Nanobody Mutations at the Surface of an IPT/TIG Domain-Containing Protein

The target is an IPT/TIG domain-containing protein from unclassified Okeania; the sequence may be one domain of it.

Target sequence: MMIKYQNKCILSVKKADNLMNVYLNADSGEANGTLFGYSTNGLGAAPPNATVDLVPALQGVGGSGKLSIIGANFSGGGSMEVEIVTDGTSHQVVNENLGVFTSKMWSVDIQKN

Starting nanobody, with residues in both chains numbered sequentially as shown: QVQLVESGGGLVQAGGSLTLSCVASGRTSSVTSYGWFRQAPGKEREFVAAIIVISGSTNYADSVKGRFTISRDDAKNTVYLQMNSLKPEETAVYYCAALIVKLPPARLIEKVYWGQGTQVTVSS

The predicted pose of the binder on its target:
């Protein structure tokens, strides 16, 4: 998936049961640190309306990069839902349930116009 | 590495009860969750119950809610599955599993260890 932005690029994590990590790789492959980390003790689905402004991290890698989203399900439920909001547009990049004791990685290419 | 040994399987009449045990050994301090899964002949392995070590939080497959209880004795490194009101369709090999999740700064590593299984047979 490719997402383009001009001035606004916001990560919106709506569901992360039980764990979600998000990090950004430069086009050179070098990763920034974790941009978002969440783990529940099996008590709930998502953090309520967690948002992260991606622009500072994107500027640090030249404006474009690959966003890696990792989710894991430790017990049950396993709902994962993530959107990226750019300049008035919302992009659904993750919407699925993971099987118990499984994990998955989603990749999103982000490019500055 | 984690080793898991199940016990307590056997033959039981429909409507009966059975308690399964799973003794964990090795690097058990690294385990995030324990679970029970089952596999009937010719079918895919399916989730039954899980418990998160730190919180004690539990989850169950819909088909067993209210009849099965997962629990853990930390001192004995043992996970239990209490099965009540057993049905013939619950005949299967039951497996204990242990999930290890590491969170390095940039990525997730997942490992699942499995026991050898214990047979449960529910006769009508």
């Amino acid at each position: 998936m490719m997402i383009k932005y001009q001035n606004k690029c916001i990560l919106s994590v709506k569901k992360a049961d039980n764990l979600m990590n998000v990090y950004l790789n430069a086009d050179s492959g070098e990763a920034n640190g974790t941009l978002f980390g969440y783990s529940t003790n099996g008590l709930g689905a998502a953090p309520p309306n967690a948002t992260v402004d991606l622009v500072p991290a994107l500027q640090g890698v030249g404006g474009s990069g690959k966003l890696s989203i990792i989710g894991a399900n430790f017990s049950g439920g396993g709902s994962m839902e993530v959107e990226i909001v750019t300049d008035g547009t919302s992009h659904q990049v993750v919407n699925e349930n993971l099987g118990v004791f499984t994990s998955k990685m989603w990749s999103v290419d982000i490019q500055k116009n | 590495q984690v080793q898991l040994v199940e016990s307590g399987g056997g033959l039981v009449q429909a409507g009966g009860s059975l308690t399964l045990s799973c003794v964990a050994s090795g690097r058990t301090s690294s385990v995030t969750s324990y679970g029970w899964f089952r596999q009937a002949p010719g079918k895919e392995r399916e989730f039954v119950a899980a418990i998160i070590v730190i919180s004690g939080s539990t989850n169950y497959a819909d088909s067993v809610k209210g009849r099965f209880t997962i629990s853990r004795d930390d001192a004995k490194n043992t996970v239990y599955l209490q099965m009540n009101s057993l049905k013939p369709e619950e005949t299967a090999v039951y497996y204990c599993a242990a999930l290890i999740v590491k969170l390095p700064p940039a990525r997730l590593i997942e490992k699942v260890y499995w026991g050898q299984g214990t047979q449960v047979t529910v006769s009508s």

All structures here, and every gain, loss or lack of change in binding, were computed rather than measured.

1. The first candidate changed four CDR3 residues of the starting design, which served as the template: L99Y, V101E, L103R and E110K. Leu99 packed against the target's Phe74 and Phe101, Val101 against its Phe74, and Leu103 against its Leu19. Glu110 hydrogen-bonded to the target's Ser103 and to the backbone of Thr102 and Ser103. Together the mutations were predicted to diminish binding, and the template was kept. The candidate's modelled pose was too uncertain for new contacts to be read. One plausible reason is charge: V101E and L103R placed charged groups where hydrophobic side chains had packed, but the four effects cannot be separated.

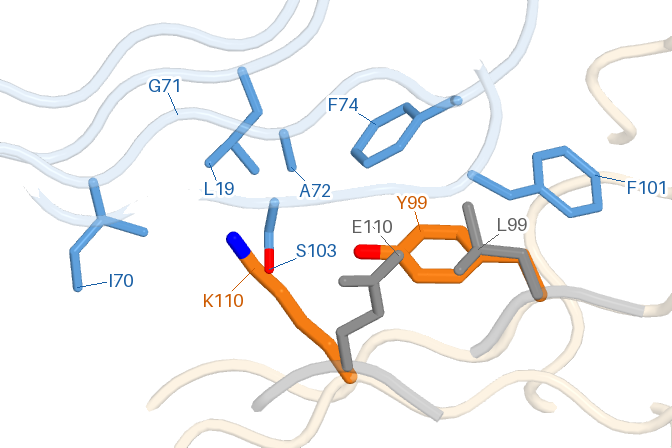
Close-up of L99Y and E110K laid onto the template's pose, with the old side chains gray, the new ones orange and the target's Leu19, Ile70, Gly71, Ala72, Phe74, Phe101 and Ser103 blue. These views use one predicted model apiece and draw its polar contacts as dashes; a bond that most other predictions lack is treated as absent in the text.

2. The second candidate carried L99Y alone. In the template, Leu99 sat in CDR3 and made purely hydrophobic contact with the target's Phe74 and Phe101. Predicted binding was greatly improved, and Tyr99 entered the template. The new side chain still packed on both phenylalanines, and it added packing on the target's Thr102 and a hydrogen bond to that residue's backbone. Nearby, the binder's Ala50 now reached Phe101, Ala106 reached Tyr23 and Leu108 reached Ser103. Tyrosine probably suited this site because it joins an aromatic ring to a polar hydroxyl, serving both the phenylalanines and the exposed strand backbone.

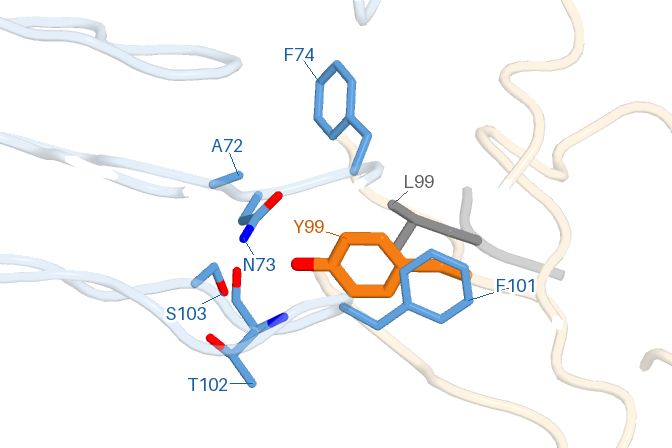
Close-up of L99Y with the target's Ala72, Asn73, Phe74, Phe101, Thr102 and Ser103.

3. Two CDR3 mutations came next, L103I and A106G. Leu103 packed on the target's Leu19, and Ala106 on its Tyr23. The pair was predicted to boost binding, and both changes were carried forward. Ile103 now packed on the target's Leu19, Asn21 and Ile70, while Gly106 made only slight contact with Tyr23, Ile70 and Met105. Elsewhere, the binder's Asn59 gained a hydrogen bond to the backbone of Ser75. The broader hydrophobic packing of Ile103 may have contributed, but the two mutations were not tested apart.

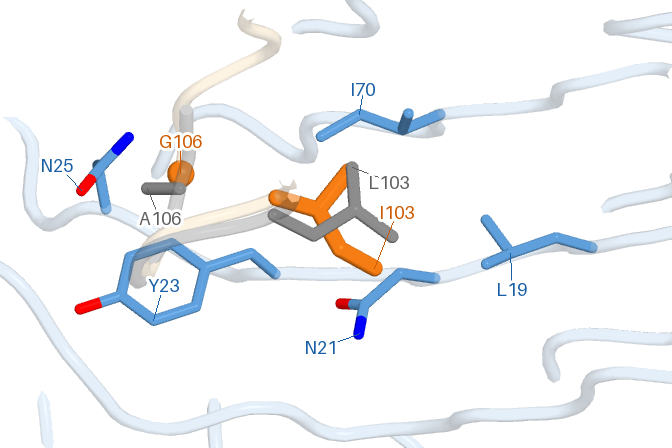
Close-up of L103I and A106G with the target's Leu19, Asn21, Tyr23, Asn25 and Ile70.

4. The next candidate combined A50L and I52L in CDR2 with Y99N and L108F in CDR3. Ala50 packed on the target's Ser75 and Phe101, and Ile52 on its Phe74 and Ser75. Tyr99 held Phe74, Phe101 and Thr102, and Leu108 packed on Ile70, Ser103 and Lys104. Predicted binding was greatly reduced, so the template stood. No dependable pose emerged, and the new contacts are unknown. Asparagine is polar but has no aromatic ring, so losing the packing of Tyr99 is a likely part of the cost; the share of the other three mutations is unresolved.

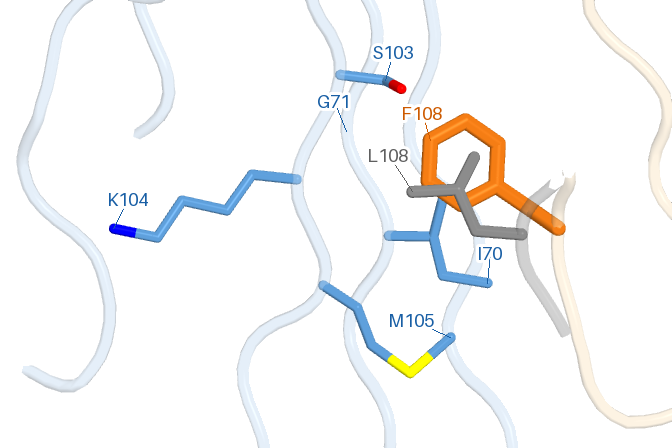
Close-up of L108F laid onto the template's pose, with the target's Ile70, Gly71, Ser103, Lys104 and Met105.

5. T32N and S33A in CDR1 were joined with P105R and E110D in CDR3. Thr32 packed on the target's Phe74. Ser33 packed on Phe74 and Phe101 and hydrogen-bonded to the backbone of Phe74. Pro105 packed on Tyr23, and Glu110 hydrogen-bonded to Ser103 through both its side chain and its backbone. The set was predicted to improve binding, and all four mutations joined the template. Asn32 kept its packing on Phe74, Ala33 kept only Phe101, Arg105 merely grazed Tyr23, and Asp110 retained the hydrogen bond to the Ser103 side chain. Ile103 no longer packed on Leu19. Since the contacts became fewer overall, they do not explain the gain.

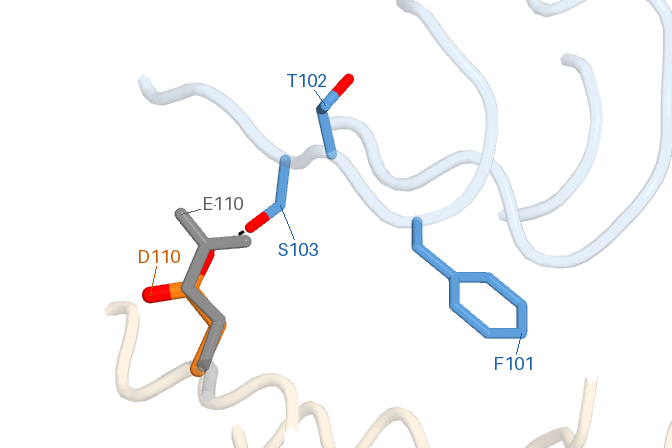
Close-up of E110D with the target's Phe101, Thr102 and Ser103.

6. This candidate carried I54K in CDR2 and Y99L, I103L and D110L in CDR3. Ile54 had no steady contact with the target. Tyr99 packed on Phe74, Phe101 and Thr102 and hydrogen-bonded to the backbone of Thr102 and Ser103; Ile103 packed on Asn21 and Ile70; Asp110 hydrogen-bonded to Ser103. Binding was predicted to fall sharply, and the template was retained. Leu99 kept the two phenylalanines but not the hydrogen bonds. Leu110 packed on Phe101, Thr102 and Ser103, again without a hydrogen bond, and Leu103 touched Asn21 only lightly. Lys54 still made no steady contact. The lost polar groups at 99 and 110 offer a reasonable, though unisolated, explanation.

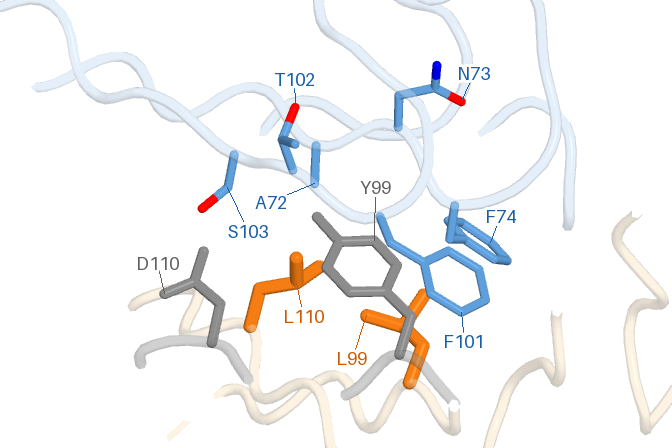
Close-up of Y99L and D110L with the target's Ala72, Asn73, Phe74, Phe101, Thr102 and Ser103.

7. Four mutations were spread across the three loops: N32W in CDR1, N59S in CDR2, and G106A and R107W in CDR3. Asn32 packed on the target's Phe74, and Asn59 packed on Ser75 and hydrogen-bonded to its backbone. Gly106 lay lightly against Tyr23, Ser68, Ile70 and Met105, and Arg107 against Ile70. The candidate was predicted to bind far less well and was set aside. Trp32 still packed on Phe74, Ser59 packed on Ser75 and hydrogen-bonded to the backbone of Gly76, Ala106 packed on Tyr23, and Trp107 only brushed Ile70. Ile52 lost Ser75. These modest shifts do not account for so large a drop.

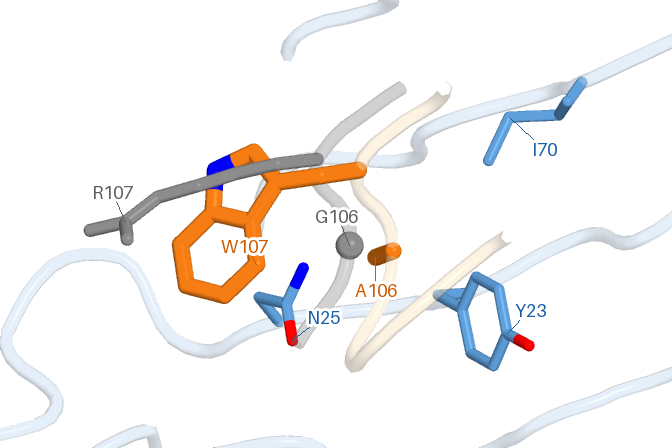
Close-up of G106A and R107W with the target's Tyr23, Asn25 and Ile70.

8. I103P was tested alone. Ile103, in CDR3, packed on the target's Asn21 and Ile70. The substitution was predicted to diminish binding greatly, and isoleucine stayed in the template. Pro103 kept its packing on Ile70 and its backbone formed a hydrogen bond with Tyr23, but the packing on Asn21 disappeared. Proline's smaller side chain may fill this site less well; the extra hydrogen bond evidently did not compensate in the prediction.

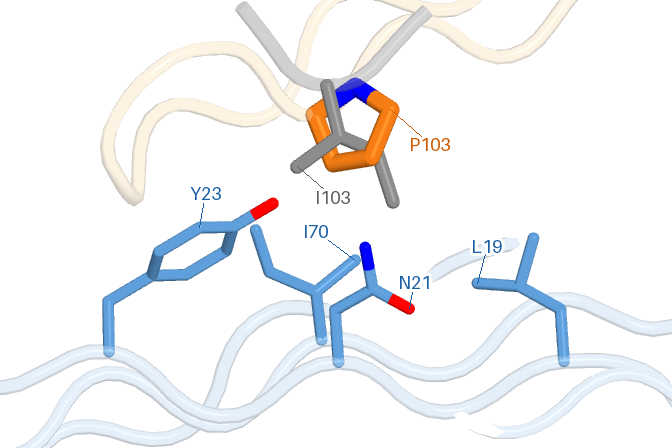
Close-up of I103P with the target's Leu19, Asn21, Tyr23 and Ile70.

9. I54H in CDR2 was combined with A97N, R107Y and V112Y in CDR3. Ile54 had no steady target contact, Ala97 and Val112 both packed on Phe101, and Arg107 lightly touched Ile70. Predicted binding was reduced, and the template did not change. Asn97 still packed on Phe101, and Tyr112 did too while adding a hydrogen bond to its backbone. Tyr107 remained a light contact and His54 made none. Ala50 lost its packing on Ser75, though Ser55 gained packing on Asn41. The contacts leave the decline largely unexplained.

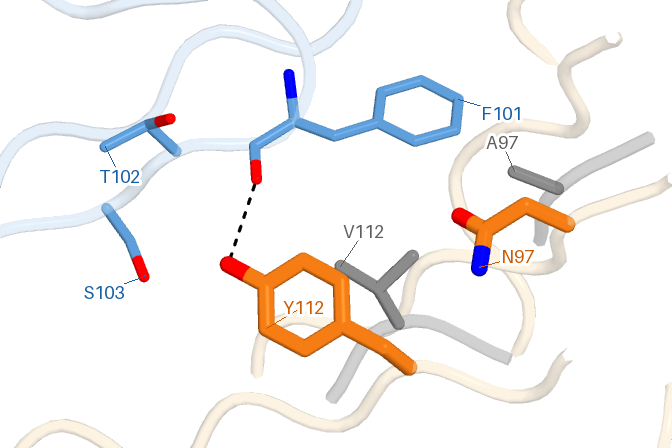
Close-up of A97N and V112Y with the target's Phe101, Thr102 and Ser103.

10. Y99D was examined by itself. In the template, Tyr99 packed on the target's Phe74, Phe101 and Thr102 and hydrogen-bonded to the backbone of Thr102 and Ser103. Predicted binding was strongly reduced, and tyrosine was kept. Asp99 packed only on Phe101. Around it, Ala50 lost Phe101, Ile52 lost Phe74, and Asn59 lost its hydrogen bond to the Ser75 backbone. The likely reason is that a small, negatively charged side chain cannot replace an aromatic ring beside two phenylalanines.

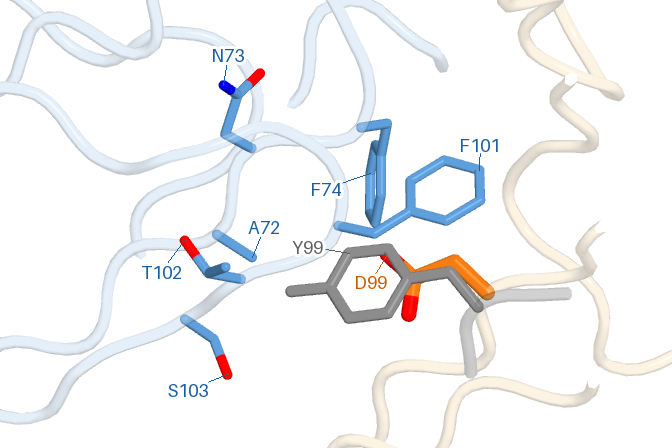
Close-up of Y99D with the target's Ala72, Asn73, Phe74, Phe101, Thr102 and Ser103.

11. A33Y in CDR1 was paired with L108G in CDR3. Ala33 packed on the target's Phe101, and Leu108 on its Ile70, Ser103 and Lys104. The pair was predicted to weaken binding greatly, so neither mutation was adopted. The pose was not reliable enough to show what replaced the old contacts. Glycine has no side chain with which to restore Leu108's packing, which may explain part of the loss; the effect of the much larger Tyr33 remains unseparated.

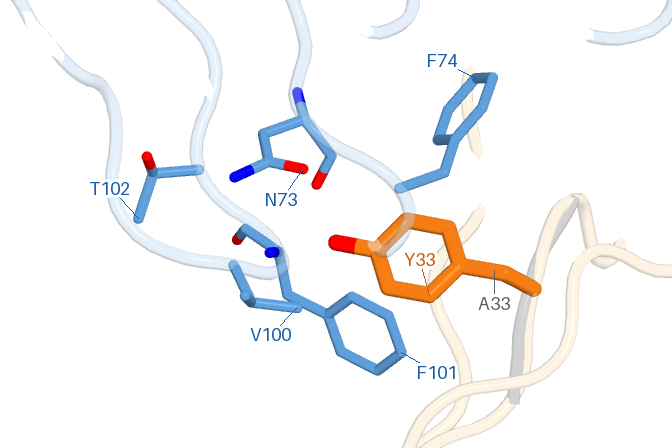
Close-up of A33Y laid onto the template's pose, with the target's Asn73, Phe74, Val100, Phe101 and Thr102.

12. Y34F removed a single hydroxyl group from CDR1. Tyr34 made only slight contact with the target's Phe101. Predicted binding was essentially unchanged, and the template kept its tyrosine. Phe34 touched Phe101 just as lightly. The hydroxyl had formed no recorded bond to the target, which probably explains why its removal mattered so little.

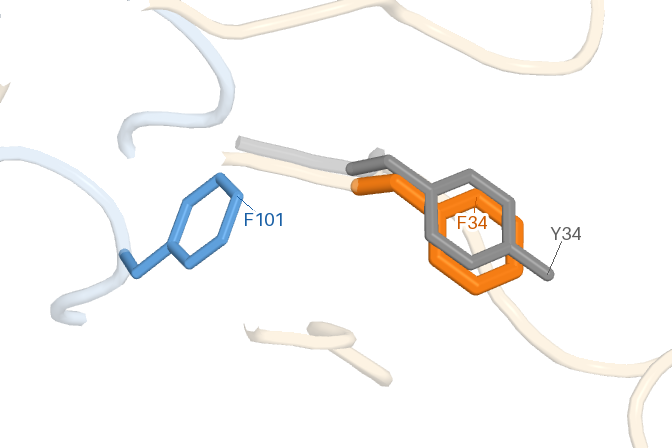
Close-up of Y34F with the target's Phe101.

13. N59L in CDR2 was combined with Y99D in CDR3. Asn59 packed on the target's Ser75 and hydrogen-bonded to its backbone, while Tyr99 made the packing and backbone hydrogen bonds already described. Binding was predicted to drop markedly, and the template survived intact. No trustworthy pose was available for the new side chains. Y99D alone had already been predicted to be severely damaging, so the pair says little about N59L, although leucine cannot supply asparagine's side-chain hydrogen bond.

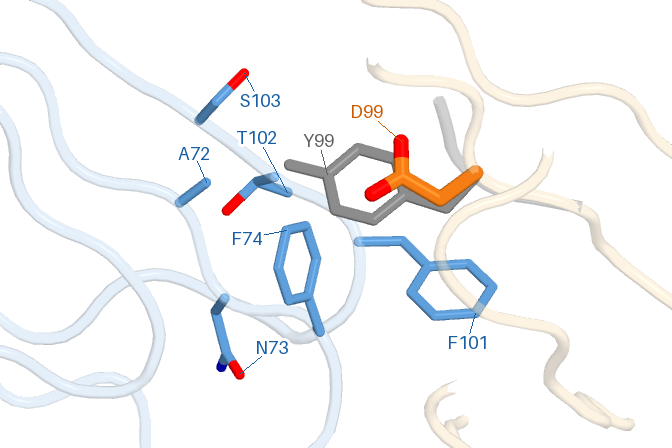
Close-up of Y99D laid onto the template's pose, with the target's Ala72, Asn73, Phe74, Phe101, Thr102 and Ser103.

14. Here A33Y in CDR1, S55T in CDR2, and Y99W and G106W in CDR3 were introduced together. Ala33 packed on the target's Phe101, Ser55 skimmed Asn41, Tyr99 held Phe74, Phe101 and Thr102, and Gly106 lay lightly against Tyr23, Ser68, Ile70 and Met105. Predicted binding was much reduced, and the template was unaltered. The model did not settle on a pose that could be interpreted. Every mutation enlarged a side chain, so crowding is a fair suspicion, but no single one can be blamed.

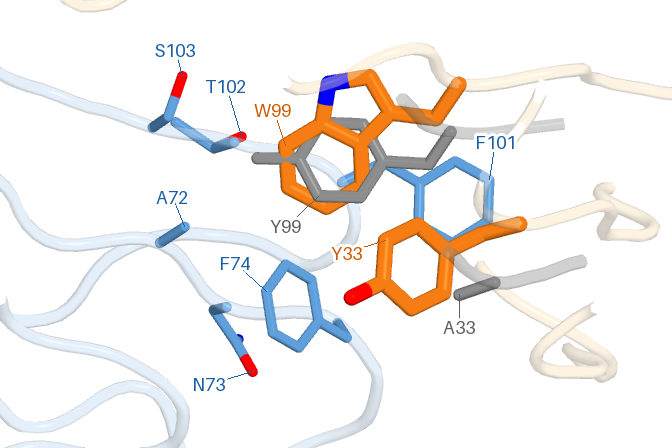
Close-up of A33Y and Y99W with the target's Ala72, Asn73, Phe74, Phe101, Thr102 and Ser103.

15. I52V in CDR2 accompanied L108S in CDR3. Ile52 packed on the target's Phe74 and Ser75, and Leu108 on Ile70, Ser103 and Lys104. The two changes were predicted to impair binding severely and were not retained. Val52 packed on Phe74 and Gly42 but lost Ser75. Ser108 formed a hydrogen bond with Ser103 but no longer packed on Ile70 or Lys104. Both replacements were smaller, and the lost packing may have outweighed the new polar contact.

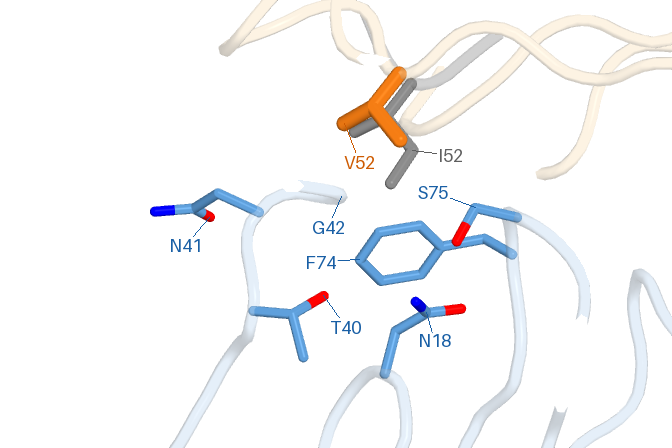
Close-up of I52V with the target's Asn18, Thr40, Asn41, Gly42, Phe74 and Ser75.

16. G35F in CDR1 was tested with Y99I, R105M and G106A in CDR3. Gly35 slightly touched the target's Phe101, Tyr99 made its usual packing and backbone hydrogen bonds, Arg105 grazed Tyr23, and Gly106 lightly met Tyr23, Ser68, Ile70 and Met105. The combination was predicted to diminish binding greatly, leaving the template as it was. Its contacts could not be resolved with confidence. Isoleucine lacks both the ring and the hydroxyl of Tyr99, a probable contributor among four unseparated changes.

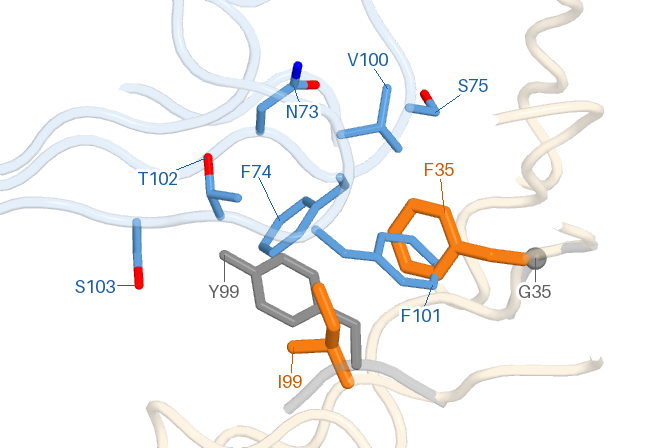
Close-up of G35F and Y99I laid onto the template's pose, with the target's Asn73, Phe74, Ser75, Val100, Phe101, Thr102 and Ser103.

The best design overall was the candidate from the fifth trial, carrying T32N, S33A, L99Y, L103I, P105R, A106G and E110D. Its predicted binding was far better than that of the starting design.

Final nanobody: QVQLVESGGGLVQAGGSLTLSCVASGRTSSVNAYGWFRQAPGKEREFVAAIIVISGSTNYADSVKGRFTISRDDAKNTVYLQMNSLKPEETAVYYCAAYIVKIPRGRLIDKVYWGQGTQVTVSS

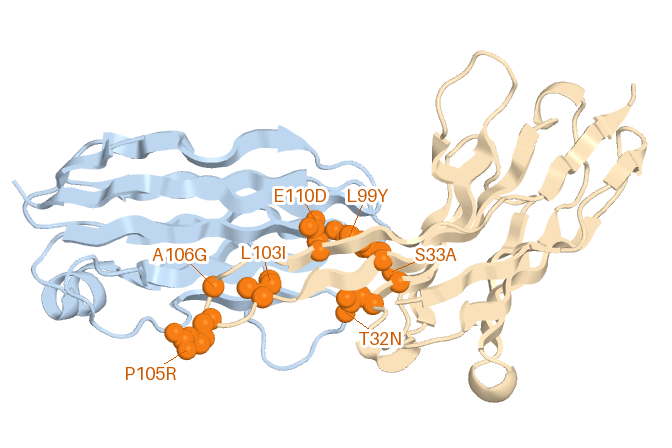
The whole final complex, with the target pale blue, the binder pale orange and the side chains that differ from the start shown as orange spheres.

What this target wants from a binder

The predictions favor a binder that covers the target's Phe74 and Phe101 with hydrophobic and aromatic groups while also meeting the polar edge at Thr102 and Ser103. Position 99 has the clearest evidence. Tyrosine greatly outperformed leucine and aspartate in single-mutation comparisons, and every combination that replaced it lost. An aromatic ring with a hydroxyl is therefore the favored choice, and a negative charge there is best avoided.

At position 103, isoleucine was favored over proline in a direct test. Its advantage over leucine is less certain, because other mutations accompanied that exchange each time. At 108, leucine packs on Ile70, and combinations bringing phenylalanine, glycine or serine all lost, so a medium-sized hydrophobic residue is the cautious choice. At 110, an acidic residue able to hydrogen-bond to Ser103 appears preferable to lysine or leucine, though neither was tested alone.

Small residues at 33, 50 and 106 accompany the best prediction, and the larger replacements tried in the final background all came in losing combinations. Ile52 and Asn59 also merit keeping for their contacts with the Phe74–Ser75 loop, again without isolated proof. Position 34 tolerated the loss of its hydroxyl. Finally, an added hydrogen bond is no guarantee of improvement: I103P gained one and was still predicted to bind far less well.